Side-chain substitutions in a minibinder against a DUF3303 domain-containing protein

The binder covers a surface of the DUF3303 domain-containing protein where a helix and its following loop lie beside several strands. Aromatic and aliphatic side chains make up much of this surface, with charged and polar groups along the helix.

Target sequence: MLFHVTWDFVDTSEANQKRSLQLFSKWQPGPGGFQAFYGFADGGGGVALIEASSAADLAKTMAPWTPFLKFTTRVVLPIQESSEISGAAAAWRDTI

Starting binder, 91 residues: SDEDDEGLTPEERQKRRQERQRKRQRKQVKKGLKFLKKLVKNHSPSDPKVRRFFRGNQLFILQLFMMAVLVFGFDAKEVRKLAEKILEYLD

Predicted starting complex, target first:
Amino acid sequence: MLFHVTWDFVDTSEANQKRSLQLFSKWQPGPGGFQAFYGFADGGGGVALIEASSAADLAKTMAPWTPFLKFTTRVVLPIQESSEISGAAAAWRDTI
Amino acid sequence: SDEDDEGLTPEERQKRRQERQRKRQRKQVKKGLKFLKKLVKNHSPSDPKVRRFFRGNQLFILQLFMMAVLVFGFDAKEVRKLAEKILEYLD
């Protein structure tokens, strides 16, 4: 499954920034692949495309960060697949 | 356009653009890591300019380290060790 994940820093105090870097220095990322990773232009967070086998596996990767980051997650499809689904729905609507 | 890709399909051209962009990003990440390593190598943890720089850039440094390890496969142990060194400047 492919996930579009954004995060926002929820407490940007210098103490929390330091704690997040301490977390990184000890953190072992879980299984799964990051396909893209970008920071927001305002510096307040970032976005990634993450491949994971389940929502639970994604949650295990993100859970250590929830004191520092607010995550927003969506399941996404390749655009061709999304278009085919939307097109089939539109065709069915034309029959009723 | 700087594309001398005559004979390539649209799909092949898009793949090559993505590969060039990814190479540029990797190079930028590598330069960022080298810069941070140079700062900790050449300056004591008491240097006020370097301390101020790290304090003001902690979130960018975190995201740079995440990108280095998670996207580009840089040595996680080496990047984490660099993070531990930077933390000494934040005490």
């Amino acid at each position: 499954m492919l996930f579009h994940v954004t995060w926002d820093f929820v407490d940007t105090s210098e103490a929390n920034q330091k704690r997040s870097l301490q977390l990184f220095s000890k953190w072992q990322p879980g299984p799964g692949g990051f396909q893209a990773f970008y920071g927001f232009a305002d510096g307040g967070g970032g976005v990634a495309l993450i491949e994971a086998s389940s929502a639970a596996d994604l949650a295990k990767t993100m859970a250590p960060w929830t004191p520092f980051l607010k995550f927003t997650t969506r399941v996404v499809l390749p655009i061709q697949e999304s278009s085919e689904i939307s097109g089939a729905a539109a065709a069915w609507r034309d029959t009723i | 356009s700087d594309e001398d890709d005559e004979g390539l399909t649209p799909e092949e051209r898009q793949k090559r653009r993505q590969e060039r962009q990814r190479k540029r990003q990797r190079k930028q990440v590598k330069k960022g890591l080298k810069f941070l390593k140079k700062l900790v190598k050449n300056h004591s943890p008491s240097d006020p300019k370097v301390r101020r720089f790290f304090r003001g850039n902690q979130l960018f440094i975190l995201q740079l380290f995440m990108m280095a390890v998670l996207v580009f496969g840089f040595d996680a142990k080496e990047v984490r060790k660099l993070a531990e060194k930077i933390l000494e400047y934040l005490d």

All structures and effects described here come from computation, and none has been measured. Each variant is made from, and compared with, the best design so far, called the template.

(1) E84L is expected to make little difference. On binder helix 3, a salt bridge to target K26 gives way to packing against target S25, so the charge pair appears dispensable. The starting design remains the template.

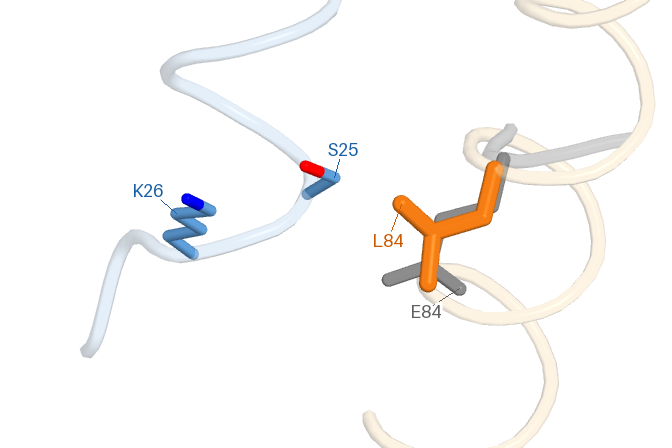
Binder substitution E84L beside target S25 and K26, with the old side chain gray, the new one orange and target residues blue. These views use one predicted model apiece and draw its polar contacts as dashes; a bond that most other predictions lack is treated as absent in the text.

(2) Together, M66E and L90A are expected to hurt and are dropped. In the template, binder M66 lies among target F24, W27, F37 and W65, while binder L90 rests on target K18. The variant cannot be placed reliably. Burying a carboxylate among aromatic rings is a plausible cause, although neither substitution is tested alone.

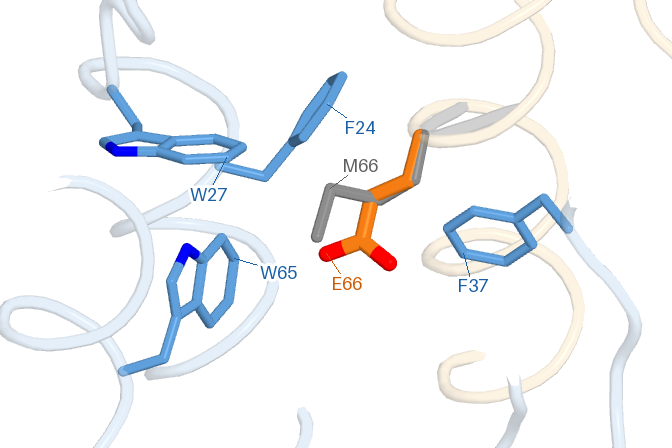
M66E with target F24, W27, F37 and W65.

(3) The pair L62H and Q63F is expected to hurt greatly, and the template stands. On helix 2, binder L62 contacts target F9, F24 and W65, and binder Q63 hydrogen-bonds to target W7. No dependable model of the new complex emerges. Histidine may be too polar for its surroundings, or phenylalanine too bulky.

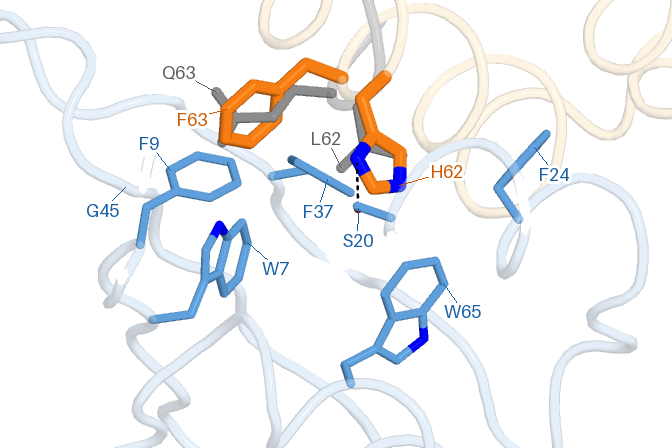
L62H and Q63F with target residues including W7, F9, F24, F37 and W65.

(4) A76L with R80Q is expected to help, and both enter the template. Binder A76 has no stable contact, whereas leucine reaches target P29. Binder Q80 keeps arginine's contact with target S25, adds packing on target F24 and hydrogen-bonds to the target backbone at F24 and W27. Either substitution could secure helix 3 against the end of the target helix.

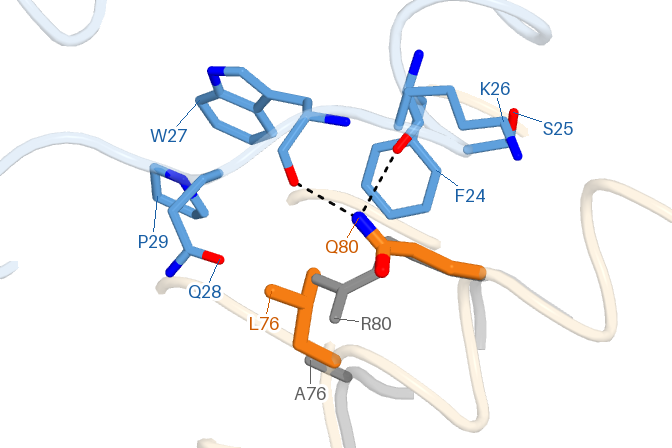
A76L and R80Q with target residues F24 through P29.

(5) Combining R55L and Q58M is expected to help, giving a new template. Binder L55 lies against target E14 and Q17, and binder R51 takes over the salt bridge to E14. Binder M58 gives up glutamine's hydrogen bond to the target K18 backbone but touches target L21 as well as Q17. Binder L62 also gains target S20 and L21. Broader nonpolar coverage of the target helix may explain the benefit.

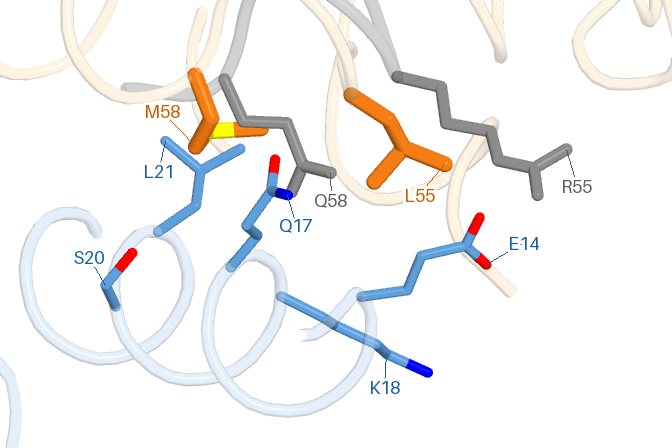
R55L and Q58M with target E14, Q17, K18, S20 and L21.

(6) Q80Y plus I86S is expected to hurt severely, so neither is kept. Binder Y80 retains the hydrogen bond to the target backbone at W27 but loses the one at F24. Binder S86 only grazes target L21, which isoleucine covered, and binder M58 loses L21 too. Both the polar and the nonpolar losses may contribute.

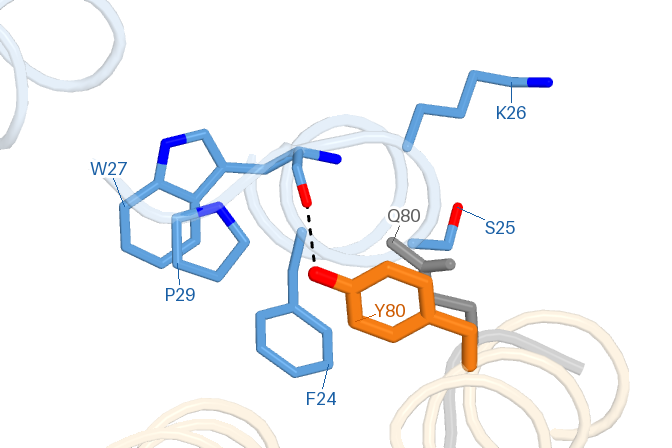
Q80Y with target F24, S25, K26, W27 and P29.

(7) Q80S alone is expected to hurt greatly and is discarded. Serine still touches target S25 but appears too short to bond with the target backbone at F24 and W27, and binder L76 loses target P29. This variant isolates the importance of glutamine at position 80.

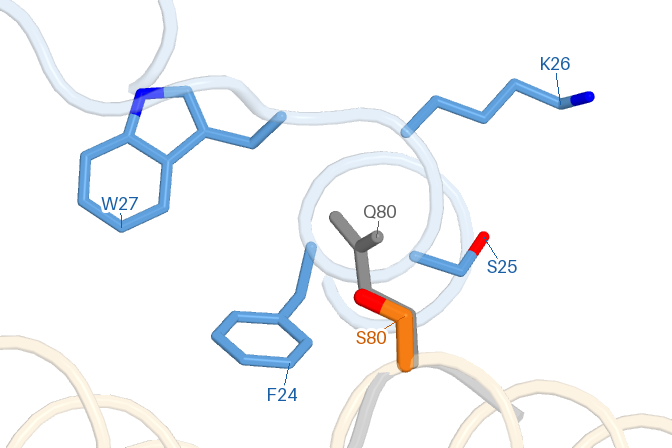
Q80S with target F24, S25, K26 and W27.

(8) M67A, on helix 2, is expected to help and is carried forward. Alanine preserves the contact with target F37, while binder L76 gains one with target W27. The smaller side chain may let neighboring residues settle closer, though the contacts alone do not establish this.

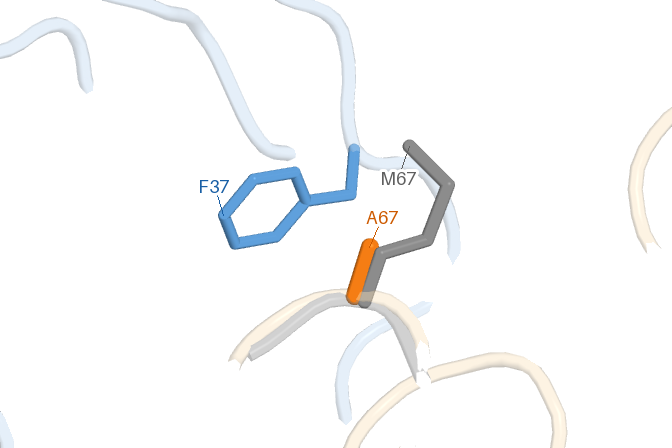
M67A with target F37.

(9) Introducing A83F and I86V is expected to hurt badly, leaving the template unchanged. Binder A83 sits against target L21 and F24, and binder I86 also meets L21. The variant's position on the target is uncertain. A phenyl ring probably crowds the space that a methyl group filled, but the shorter valine may share responsibility.

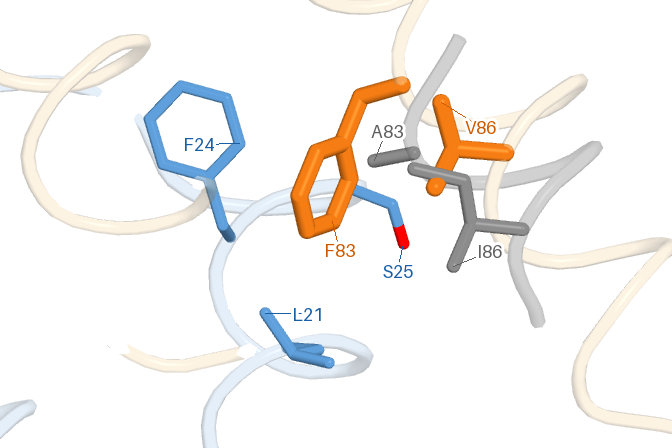
A83F and I86V with target L21, F24 and S25.

(10) Q25Y with L70I is expected to hurt and is not adopted. Binder Y25, on helix 1, turns a marginal contact with target Y38 into packing and bonds to the target F37 backbone. Binder I70 keeps target W27 and F34 but loses P29, and binder L76 loses W27. A poorer fit at this target loop may outweigh the new contacts.

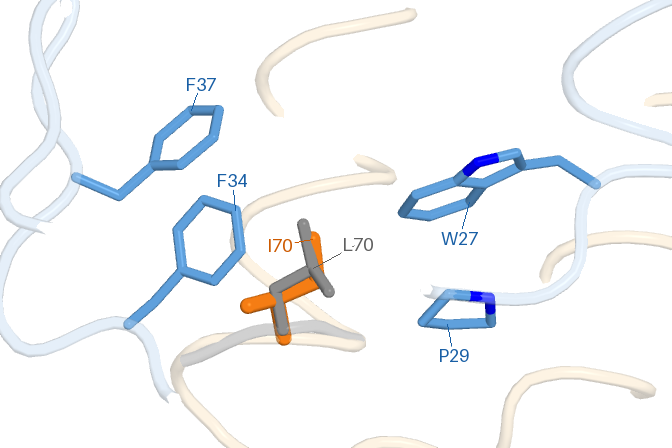
L70I with target W27, P29, F34 and F37.

(11) Little change is expected from L55R with A67Q, and the template is retained. Binder R55 reclaims the salt bridge to target E14 from binder R51, while binder Q67 adds a hydrogen bond to the target F37 backbone. Binder M58 trades target L21 for E14 and K18. These gains and losses may cancel.

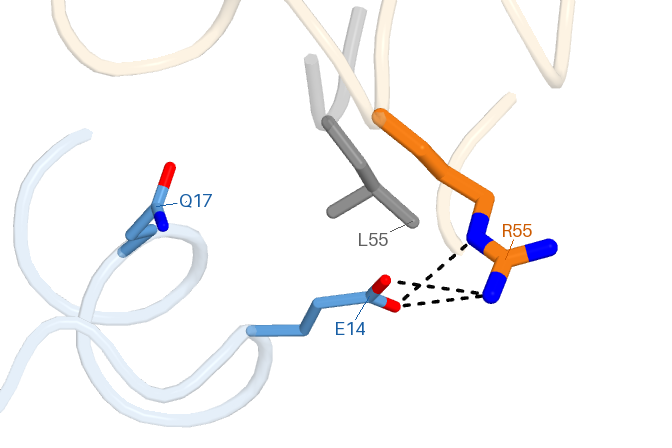
L55R with target E14 and Q17.

(12) Q63V and D91Q are jointly expected to hurt a great deal, and both are set aside. Binder V63 loses the hydrogen bonds to target W7 and the G46 backbone and scarcely reaches target F37. At the binder's C terminus, the salt bridge to target K18 disappears. Valine may fill the site over the strands poorly, but the two effects cannot be separated.

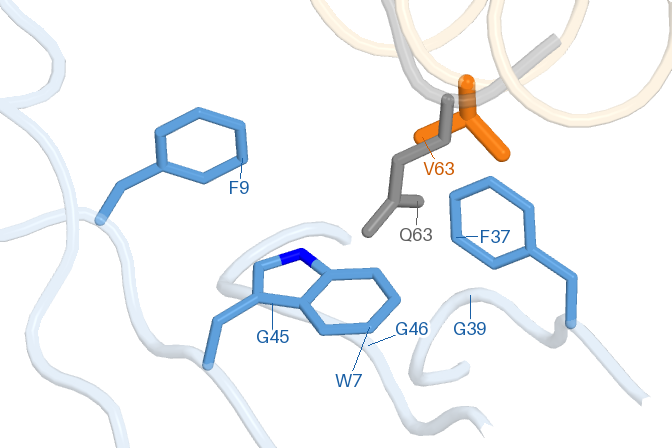
Q63V with target W7, F9, F37, G39, G45 and G46.

(13) F65S with V71F is expected to be about neutral and is not kept. Binder S65 retains target F24 but loses L21, whereas binder F71 extends valine's contact with target F37 across F34, Q35 and A36. Added coverage of the strand may offset the loss on the helix.

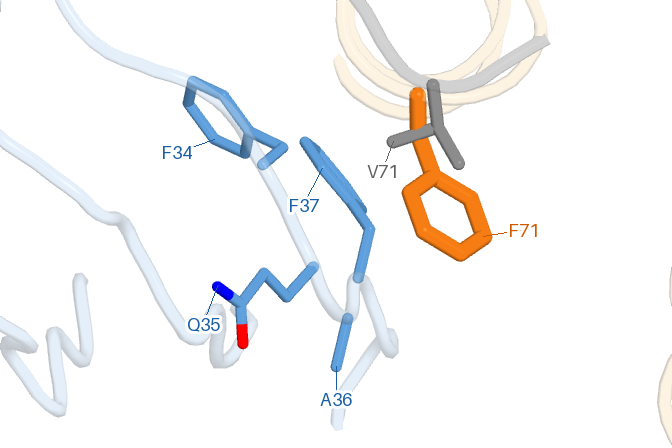
V71F with target F34, Q35, A36 and F37.

(14) The combination of S44P and L59M is expected neither to help nor to hurt, so the template stays. Binder loop position 44 has no lasting target contact in either form. Binder M59 reaches beyond target F9 to W7, G44 and G45, while binder Q63 loses its hydrogen bonds. The extra packing may compensate for them.

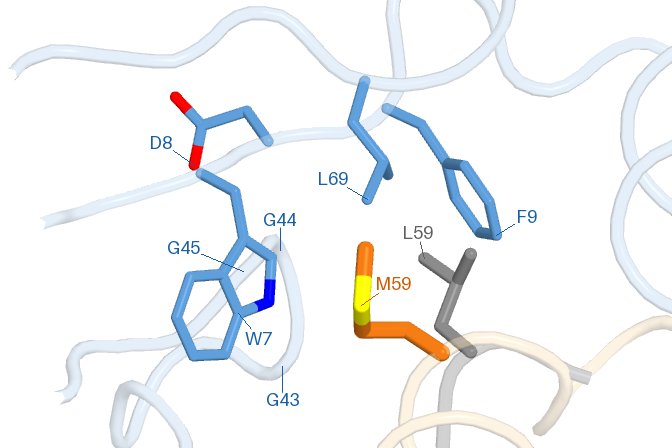
L59M with target residues including W7, F9, G44 and G45.

(15) A67L together with A83G is expected to hurt and is rejected. Binder L67 contacts target F37, as alanine does, but binder G83 loses target F24 and hardly meets L21. Binder F65 also loses L21. Glycine may leave a gap or loosen helix 3, and leucine may restore unhelpful bulk.

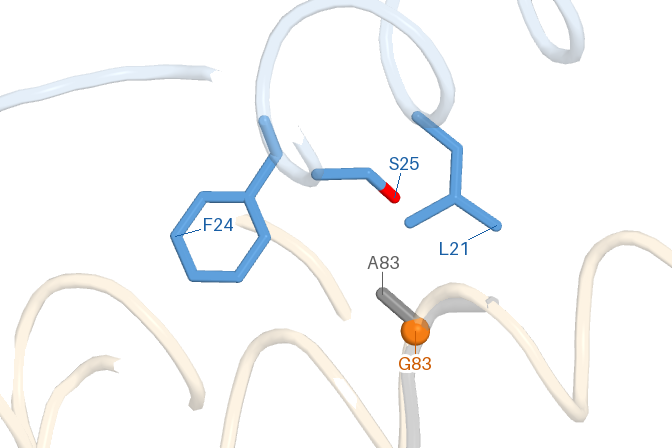
A83G with target L21, F24 and S25.

(16) For R22K with D91N, no appreciable effect is expected, and neither is adopted. Binder position 22 loses only a faint contact with target Q35. Binder N91 replaces the salt bridge to target K18 with a hydrogen bond, suggesting that a neutral polar partner can suffice there.

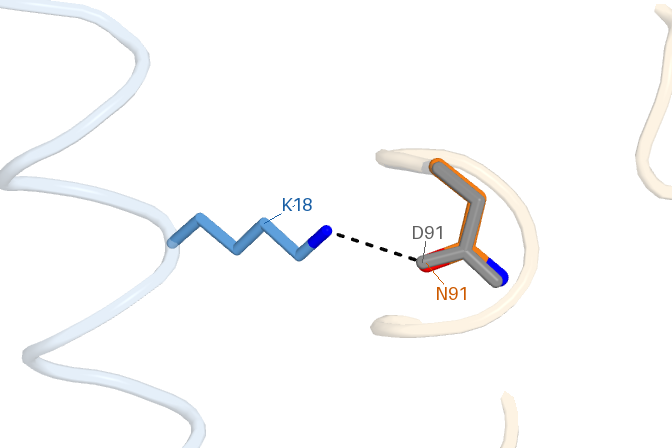
D91N with target K18.

The best design is variant 8, which carries R55L, Q58M, M67A, A76L and R80Q. It is predicted to be far better than the starting binder, and its interface is modelled with confidence.

Final sequence: SDEDDEGLTPEERQKRRQERQRKRQRKQVKKGLKFLKKLVKNHSPSDPKVRRFFLGNMLFILQLFMAAVLVFGFDLKEVQKLAEKILEYLD

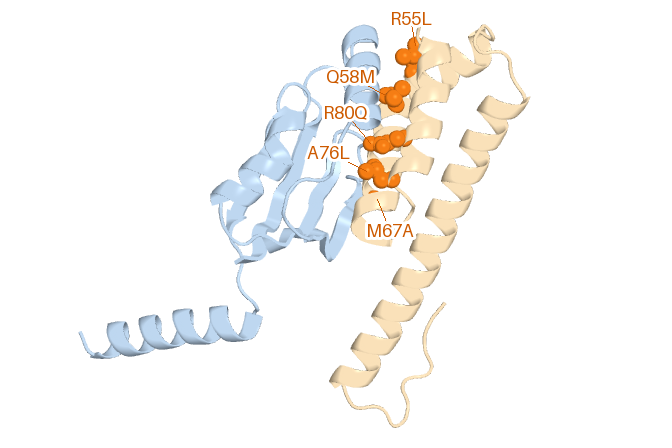
The final complex, with the target pale blue, the binder pale orange and side chains that differ from the start as orange spheres.

The predictions favor a largely nonpolar face on binder helices 2 and 3, covering target L21, F24, W27, P29 and F37. On the binder, this means methionine at 66 among the aromatic rings, leucines at 70 and 76 against the target loop, and hydrophobic side chains at 58, 62 and 86 around target L21. Alanine is favored at 67 and 83.

Among the binder's polar residues, Q80 has the clearest support, reaching the target backbone where serine does not. Q63 suits the site near target W7, although its hydrogen bonds appear replaceable by nearby packing. Salt bridges at the edges can be moved or exchanged for other contacts with little predicted cost.

The predictions disfavor serine at binder position 80. On the weaker evidence of paired substitutions, they also disfavor tyrosine at 80, a negative charge at 66, histidine at 62, phenylalanine or valine at 63, isoleucine at 70, phenylalanine or glycine at 83, and shorter side chains at 86.